# Designing an antibody Fv against a DUF6894 protein

The target is a DUF6894 domain-containing protein from Rhizobiaceae.

Target sequence: MTRYFFHICSRAERIEDREGADFNTLNAALDDARLAAREILAEDVRKGQVDETRMFEIVDESGRLVARMPFSDAIN

Starting Fv, numbered sequentially along each chain: VH: EVQLQQSGPELVKPGASVKMSCKASGYTFTWYFMHWVKQKPGQGLEWIGYIDPLLGEAKYNEKFKGKATLTSDKSSSTAYMELSSLTSEDSAVYYCARNVPQDYWGQGTLVTVSA VL: DIVMTQSPATLSVTPGDRVSLSCRASQSIGNALHWYRQKSHESPRLLIKYASKLESGIPSRFSGSGSGSDFTLSINSVEPEDVGVYYCQNTYGDVLTFGSGTKLEIK

A model of the two together, with the target as the first chain:
Amino acid sequence: MTRYFFHICSRAERIEDREGADFNTLNAALDDARLAAREILAEDVRKGQVDETRMFEIVDESGRLVARMPFSDAIN
Amino acid sequence: EVQLQQSGPELVKPGASVKMSCKASGYTFTWYFMHWVKQKPGQGLEWIGYIDPLLGEAKYNEKFKGKATLTSDKSSSTAYMELSSLTSEDSAVYYCARNVPQDYWGQGTLVTVSA
Amino acid sequence: DIVMTQSPATLSVTPGDRVSLSCRASQSIGNALHWYRQKSHESPRLLIKYASKLESGIPSRFSGSGSGSDFTLSINSVEPEDVGVYYCQNTYGDVLTFGSGTKLEIK
């Protein structure tokens, strides 16, 4: 298990994930990020506030950026 | 299955440039960074840099700035590296490799710089 | 740049031997240390990630230990297919750096 942190980044702001979550692989972390992004997008639709610039920036335990996943990829 | 297929060997003259490719399959190309690694004959491994295929942004080992240019094409799931102003010091096998740490590697592209 | 020093440079063993390969970083890198094996005329293959985590598909005879600046790769019963050069890699620093490698040979 390796800890990954899932920061939400957009043109306007960065919301840091200080807790993180453990996964055996980055692929598993990205799959979870996809599900999380879907939940956030559903809430945005309810509020009528969609920010198309949002993405996850996934950081490992050493603070290294290892992946980016746009929220729009969660739908496809 | 994840595969990284690199372009074939290159025999080039000093002062020229060469552009090699790394075609990815079996995964979502834009979710993972693509790294490039140099290995001179009989020597160890040297990290060149990476490209983020989502944003088209590259980061370089300072040693290779001005030598290597990293690009990618989302539509073909292909990463590229161009080496400029070639010298005999650039003769090596060049690998593309996905992720940190590098979990999948291409087969390597041999570049030979000869007068 | 963080310098990774591997020892020994070459290790000659008999199948079935337990072996240990050393990797030392020039500064603390936490657990951002990974191990690769490169067989002759092949690409490197990831064995161990984050000092001690076995990569999927790698035999359980491989294990990793250490943190900070001193790391060890162990093979508890060497097999002939384990011949190759083993590299450690730092991913803590801005520049990812490899050690010079340990060549494992079978007698």

All structures and binding effects here come from computation, not measurement.

## Round 1

Would a variant with light-chain Thr91 to Gly and Gly93 to Tyr improve on the starting design?

No, it is predicted to be a large setback. Both original residues hydrogen-bond through their backbones to target Arg64. Gly91 keeps its bond, but Tyr93 loses it and only grazes target Ser62, Gly63 and Arg64. New contacts from light-chain Tyr92 and Leu96 to this target loop do not compensate. Either mutation could be responsible, and we keep neither.

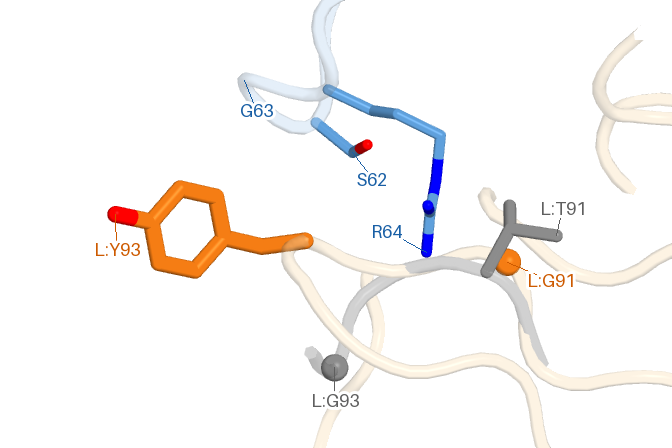
Light-chain Thr91 to Gly and Gly93 to Tyr, with old side chains gray, new ones orange, and target Ser62, Gly63 and Arg64 blue. These views use one predicted model apiece and draw its polar contacts as dashes; the text counts only contacts that most of the models share.

## Round 2

Does binding survive heavy-chain Thr30 to Trp intact?

No, predicted binding weakens sharply. Thr30, in CDR-H1, only brushes target Arg68 and Asp73, yet with Trp the antibody cannot be placed reliably. Perhaps the bulky indole has no room: a residue with little contact need not have empty space beside it.

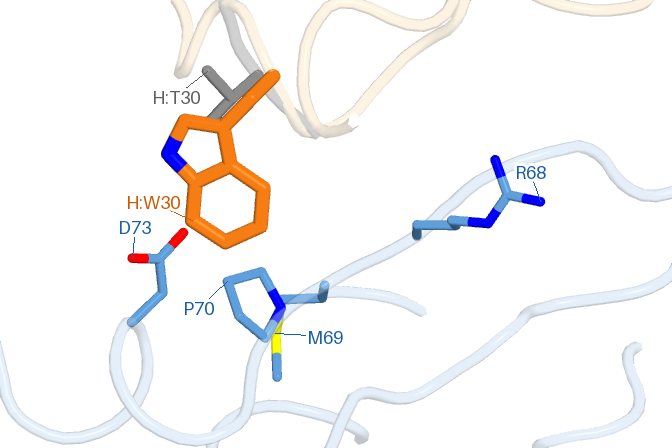
Heavy-chain Thr30 to Trp, overlaid on the earlier pose, with target Arg68, Met69, Pro70 and Asp73.

## Round 3

Which way does light-chain Thr91 to Gln shift affinity?

Downward, and by a lot in the prediction. This CDR-L3 residue keeps its backbone hydrogen bond to target Arg64, and Gln adds packing there and hydrogen bonds to target Asp60 and Ser62. Light-chain Lys53 also settles against target Met1. These gains do not explain the drop, and the starting design stays.

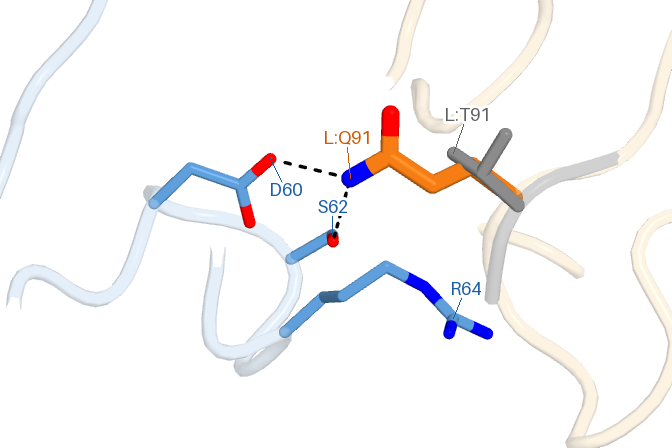
Light-chain Thr91 to Gln beside target Asp60, Ser62 and Arg64.

## Round 4

Are heavy-chain Phe33 to Leu and light-chain Tyr50 to Ser tolerated together?

No, much of the predicted affinity is lost. Phe33, in CDR-H1, lies against target Leu65, Val66 and Ala67. Tyr50, in CDR-L2, rests on target Thr2 and Asp60 and hydrogen-bonds to the latter. The variant has no dependable binding geometry. Losing both rings plausibly removes important packing, though we cannot divide the blame.

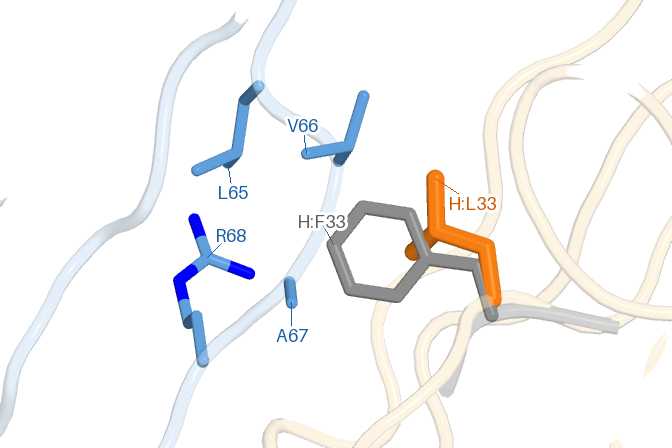
Heavy-chain Phe33 to Leu, superimposed on the earlier pose, with target Leu65, Val66, Ala67 and Arg68.

## Round 5

Is heavy-chain Val100 to Gln likely to harm binding?

Yes, the predicted harm is large. Val100, in CDR-H3, nestles against target Arg64, whereas the Gln variant's placement is uncertain. Arginine offers a hydrocarbon stem as well as a charge, and a compact side chain may fit beside it better than a long, flexible amide.

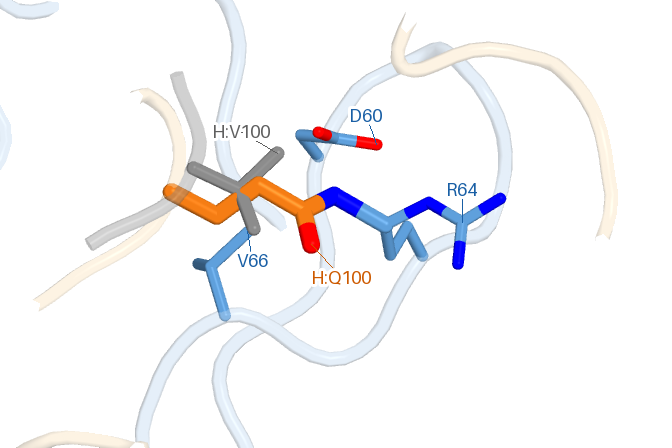
Heavy-chain Val100 to Gln near target Asp60, Arg64 and Val66.

## Round 6

Say we engineer in heavy-chain Asp52 to Glu. Gain, loss, or no real change?

A predicted gain. Either acid at this CDR-H2 position forms a salt bridge with target Arg68. With Glu, heavy-chain Trp31 also makes a backbone-to-backbone hydrogen bond with that arginine, and heavy-chain Phe33 packs against it. The extra methylene may preserve the charge pair while letting its neighbors settle closer. We carry Glu52 forward in the best design so far.

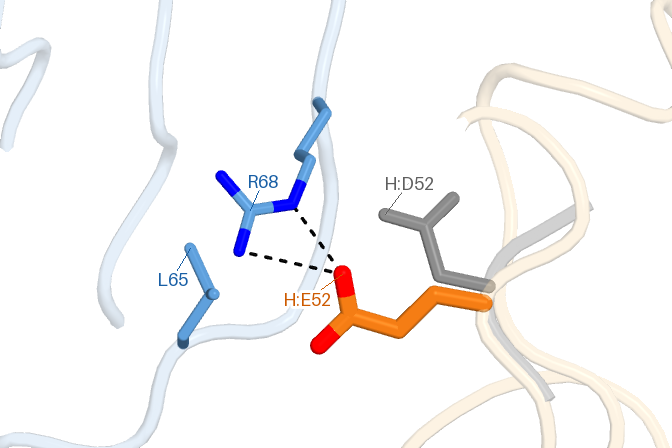
Heavy-chain Asp52 to Glu with target Leu65 and Arg68.

## Round 7

Would light-chain Gly93 to Ser improve the best design so far?

No, it is predicted to be a lateral change. Ser makes the same backbone hydrogen bond to target Arg64, so a small side chain seems to fit without adding anything. Gly93 stays.

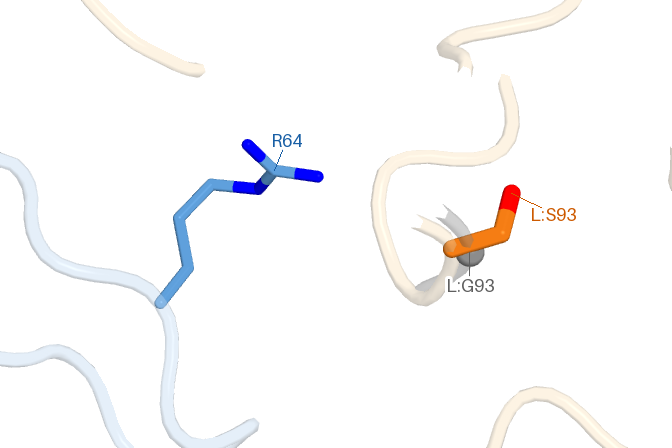
Light-chain Gly93 to Ser beside target Arg64.

## Round 8

Does binding come through heavy-chain Val100 to Thr intact?

Yes, modelled binding is about the same. The side chain's packing shifts from target Arg64 to Val66, and heavy-chain Phe33 loses its contact with target Arg68. Thr is polar like Gln but shaped like Val, which suggests that size and branching matter more here than polarity. With nothing gained, we keep Val100.

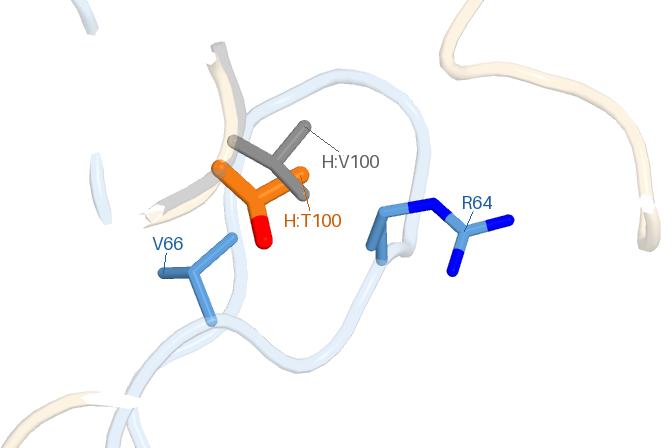
Heavy-chain Val100 to Thr with target Arg64 and Val66.

## Round 9

In which direction does affinity move with heavy-chain Asn99 to Gly and light-chain Lys53 to Thr?

Upward; affinity is expected to rise. Asn99, in CDR-H3, only skims target Leu26, and Gly makes no lasting contact. In CDR-L2, Lys53 and its replacement both sit at the fringe of target Met1 and Thr2. The contacts do not explain the gain. Glycine might relieve loop strain, but neither mutation is tested alone. Both join the best design so far.

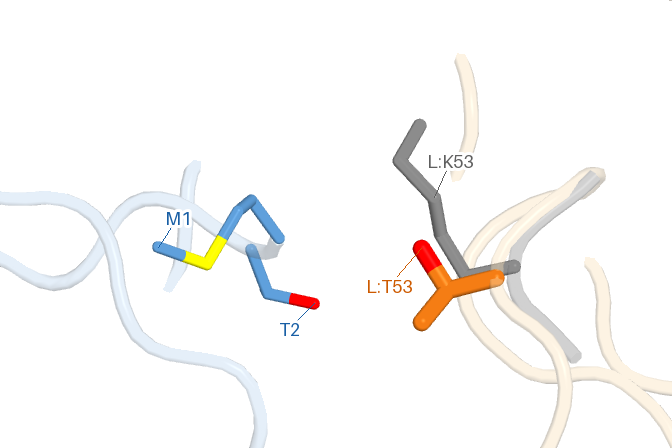
Light-chain Lys53 to Thr near target Met1 and Thr2.

## Round 10

Are light-chain Lys49 to Pro and Asp94 to Trp tolerated without loss of affinity?

Yes, computed affinity is essentially unchanged. Framework Lys49 hydrogen-bonds to the backbone of target Asn24, while Pro, lacking a donor, loses touch. In CDR-L3, Trp94 makes a backbone hydrogen bond to target Arg64, which Asp hardly reaches. Light-chain Thr53 also bonds to the backbone of target Met1, and light-chain Tyr92 meets target Ser62. The gains and loss may cancel, and neither mutation is kept.

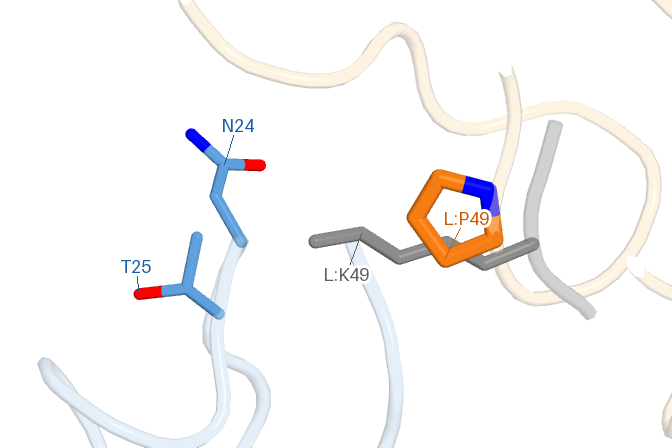
Light-chain Lys49 to Pro beside target Asn24 and Thr25.

## Round 11

Are heavy-chain Phe33 to Tyr and light-chain Leu96 to Ile likely to be harmful?

Yes, severely, according to the prediction. Phe33 now sits against target Leu65 and Arg68, while Leu96, in CDR-L3, lightly touches target Arg64. The variant yields no trustworthy complex. An added hydroxyl or a shifted methyl branch could disturb a close fit, however conservative each looks, and we cannot tell which matters.

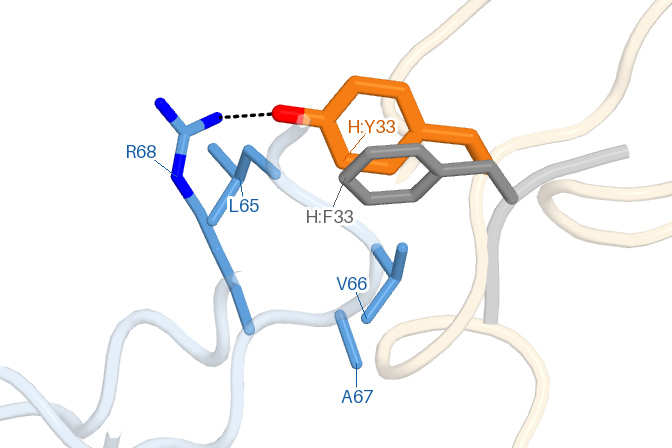
Heavy-chain Phe33 to Tyr with target Leu65, Val66, Ala67 and Arg68.

## Round 12

Suppose we introduce heavy-chain Leu54 to Arg. Does binding gain, lose, or hold?

The prediction is a large loss. Leu54, in CDR-H2, tucks against target Met55, Arg68 and Pro70, and with Arg the binding arrangement becomes unclear. A likely reason is that it trades nonpolar packing for a positive charge beside the target's own arginine.

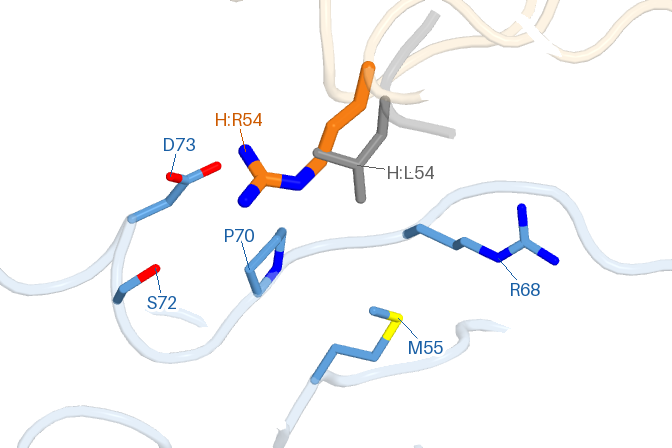
Heavy-chain Leu54 to Arg among target Met55, Arg68, Pro70, Ser72 and Asp73.

## Round 13

Would heavy-chain Val100 to Thr improve the best design so far, now that Gly99 is its neighbor?

No, the predicted move is again sideways. As before, Thr leans on target Val66 instead of Arg64, and heavy-chain Phe33 lets go of target Arg68. The adjacent glycine does not appear to change this position's preference, and Val100 remains.

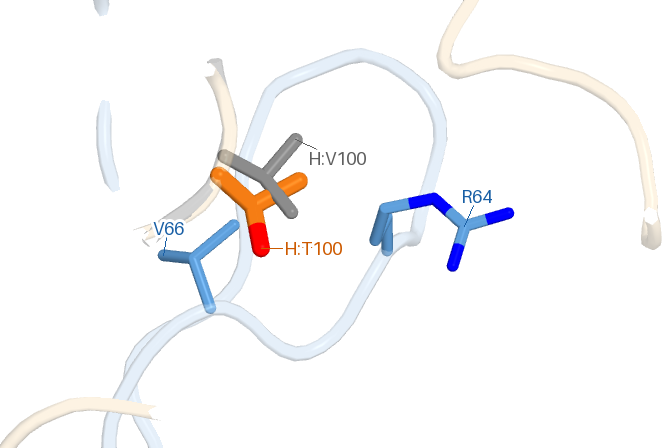
Heavy-chain Val100 to Thr beside target Arg64 and Val66.

## Round 14

Does binding survive heavy-chain Leu55 to Glu together with light-chain Asn31 to Arg?

Yes, it is predicted to hold about level. In CDR-L1, Arg31 turns a hydrogen bond with target Glu61 into a salt bridge. In CDR-H2, Glu55 gives up leucine's packing on target Arg68, only grazing it and target Met55. Heavy-chain Phe33 also loses that arginine, although heavy-chain Glu57 gains a salt bridge to it and light-chain Thr53 bonds to the backbone of target Met1. The new polar contacts may just offset the lost packing, and we keep neither mutation.

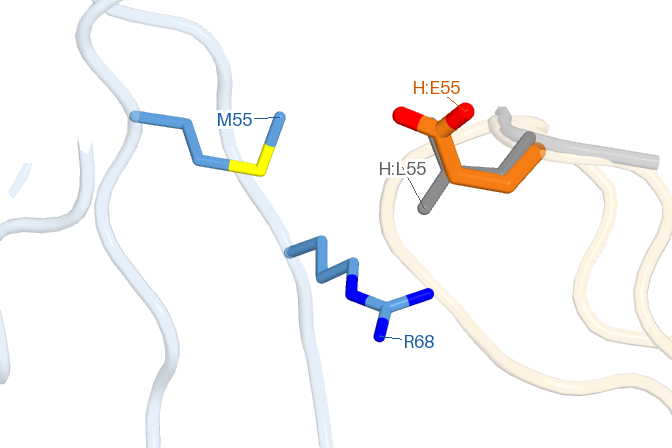
Heavy-chain Leu55 to Glu near target Met55 and Arg68.

## Round 15

Which way does heavy-chain Val100 to Tyr push affinity?

Downward; a steep drop is expected. Val contacts target Arg64, while Tyr covers target Val66 as well. Light-chain Tyr92 gains a backbone hydrogen bond to target Arg64. Heavy-chain Phe33 loses target Arg68, but that also happens with the tolerated Thr, so contacts alone do not account for the drop. Taken together, Gln, Thr and Tyr suggest a site suited to small, beta-branched residues.

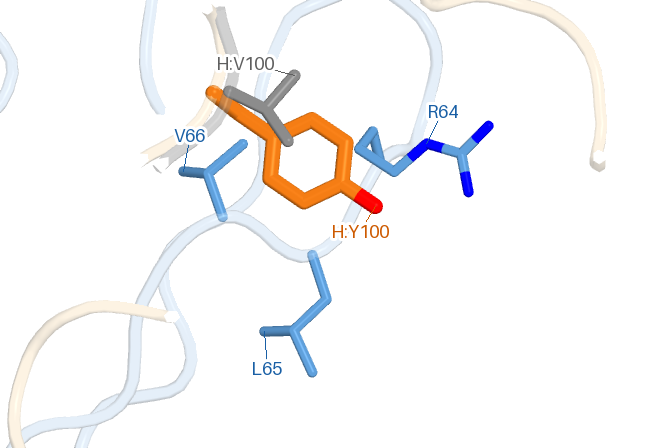
Heavy-chain Val100 to Tyr with target Arg64, Leu65 and Val66.

## What does this target want from a binder?

The best design overall carries heavy-chain Asp52 to Glu, heavy-chain Asn99 to Gly and light-chain Lys53 to Thr. It is predicted to bind better than the start, with a confidently modelled interface.

Final sequence: VH: EVQLQQSGPELVKPGASVKMSCKASGYTFTWYFMHWVKQKPGQGLEWIGYIEPLLGEAKYNEKFKGKATLTSDKSSSTAYMELSSLTSEDSAVYYCARGVPQDYWGQGTLVTVSA VL: DIVMTQSPATLSVTPGDRVSLSCRASQSIGNALHWYRQKSHESPRLLIKYASTLESGIPSRFSGSGSGSDFTLSINSVEPEDVGVYYCQNTYGDVLTFGSGTKLEIK

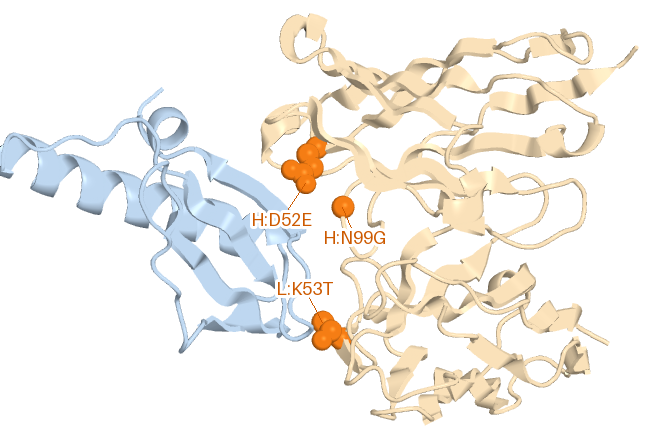
The final complex, with the target pale blue, the binder pale orange and the side chains that differ from the start as orange spheres.

The predictions favor a binder organized around target Arg68 and Arg64. At Arg68, they favor a salt bridge from heavy-chain Glu52, with nonpolar packing from heavy-chain Phe33, Leu54 and the more replaceable Leu55. Nearby, the aromatic heavy-chain Trp31 and Tyr32 cover target Leu26, Leu30 and Met69, and Trp31 hydrogen-bonds to target Asp73.

At Arg64, they favor a compact Val at heavy-chain 100, with Thr acceptable, and backbone hydrogen bonds from light-chain Thr91 and a Gly or Ser at light-chain 93. Target Asp60 and Glu61 take hydrogen-bond donors, here light-chain Tyr50 and Asn31. Heavy-chain Gly99 and light-chain Thr53 are favored as a pair, despite making little contact.

The predictions argue against Trp at heavy-chain 30, Arg at heavy-chain 54, Gln or Tyr at heavy-chain 100, and Gln at light-chain 91. Replacing heavy-chain Phe33 also looks risky, though that evidence comes only from paired mutations. On this surface, the predictions seem to reward side chains that fit more than side chains that simply add contacts.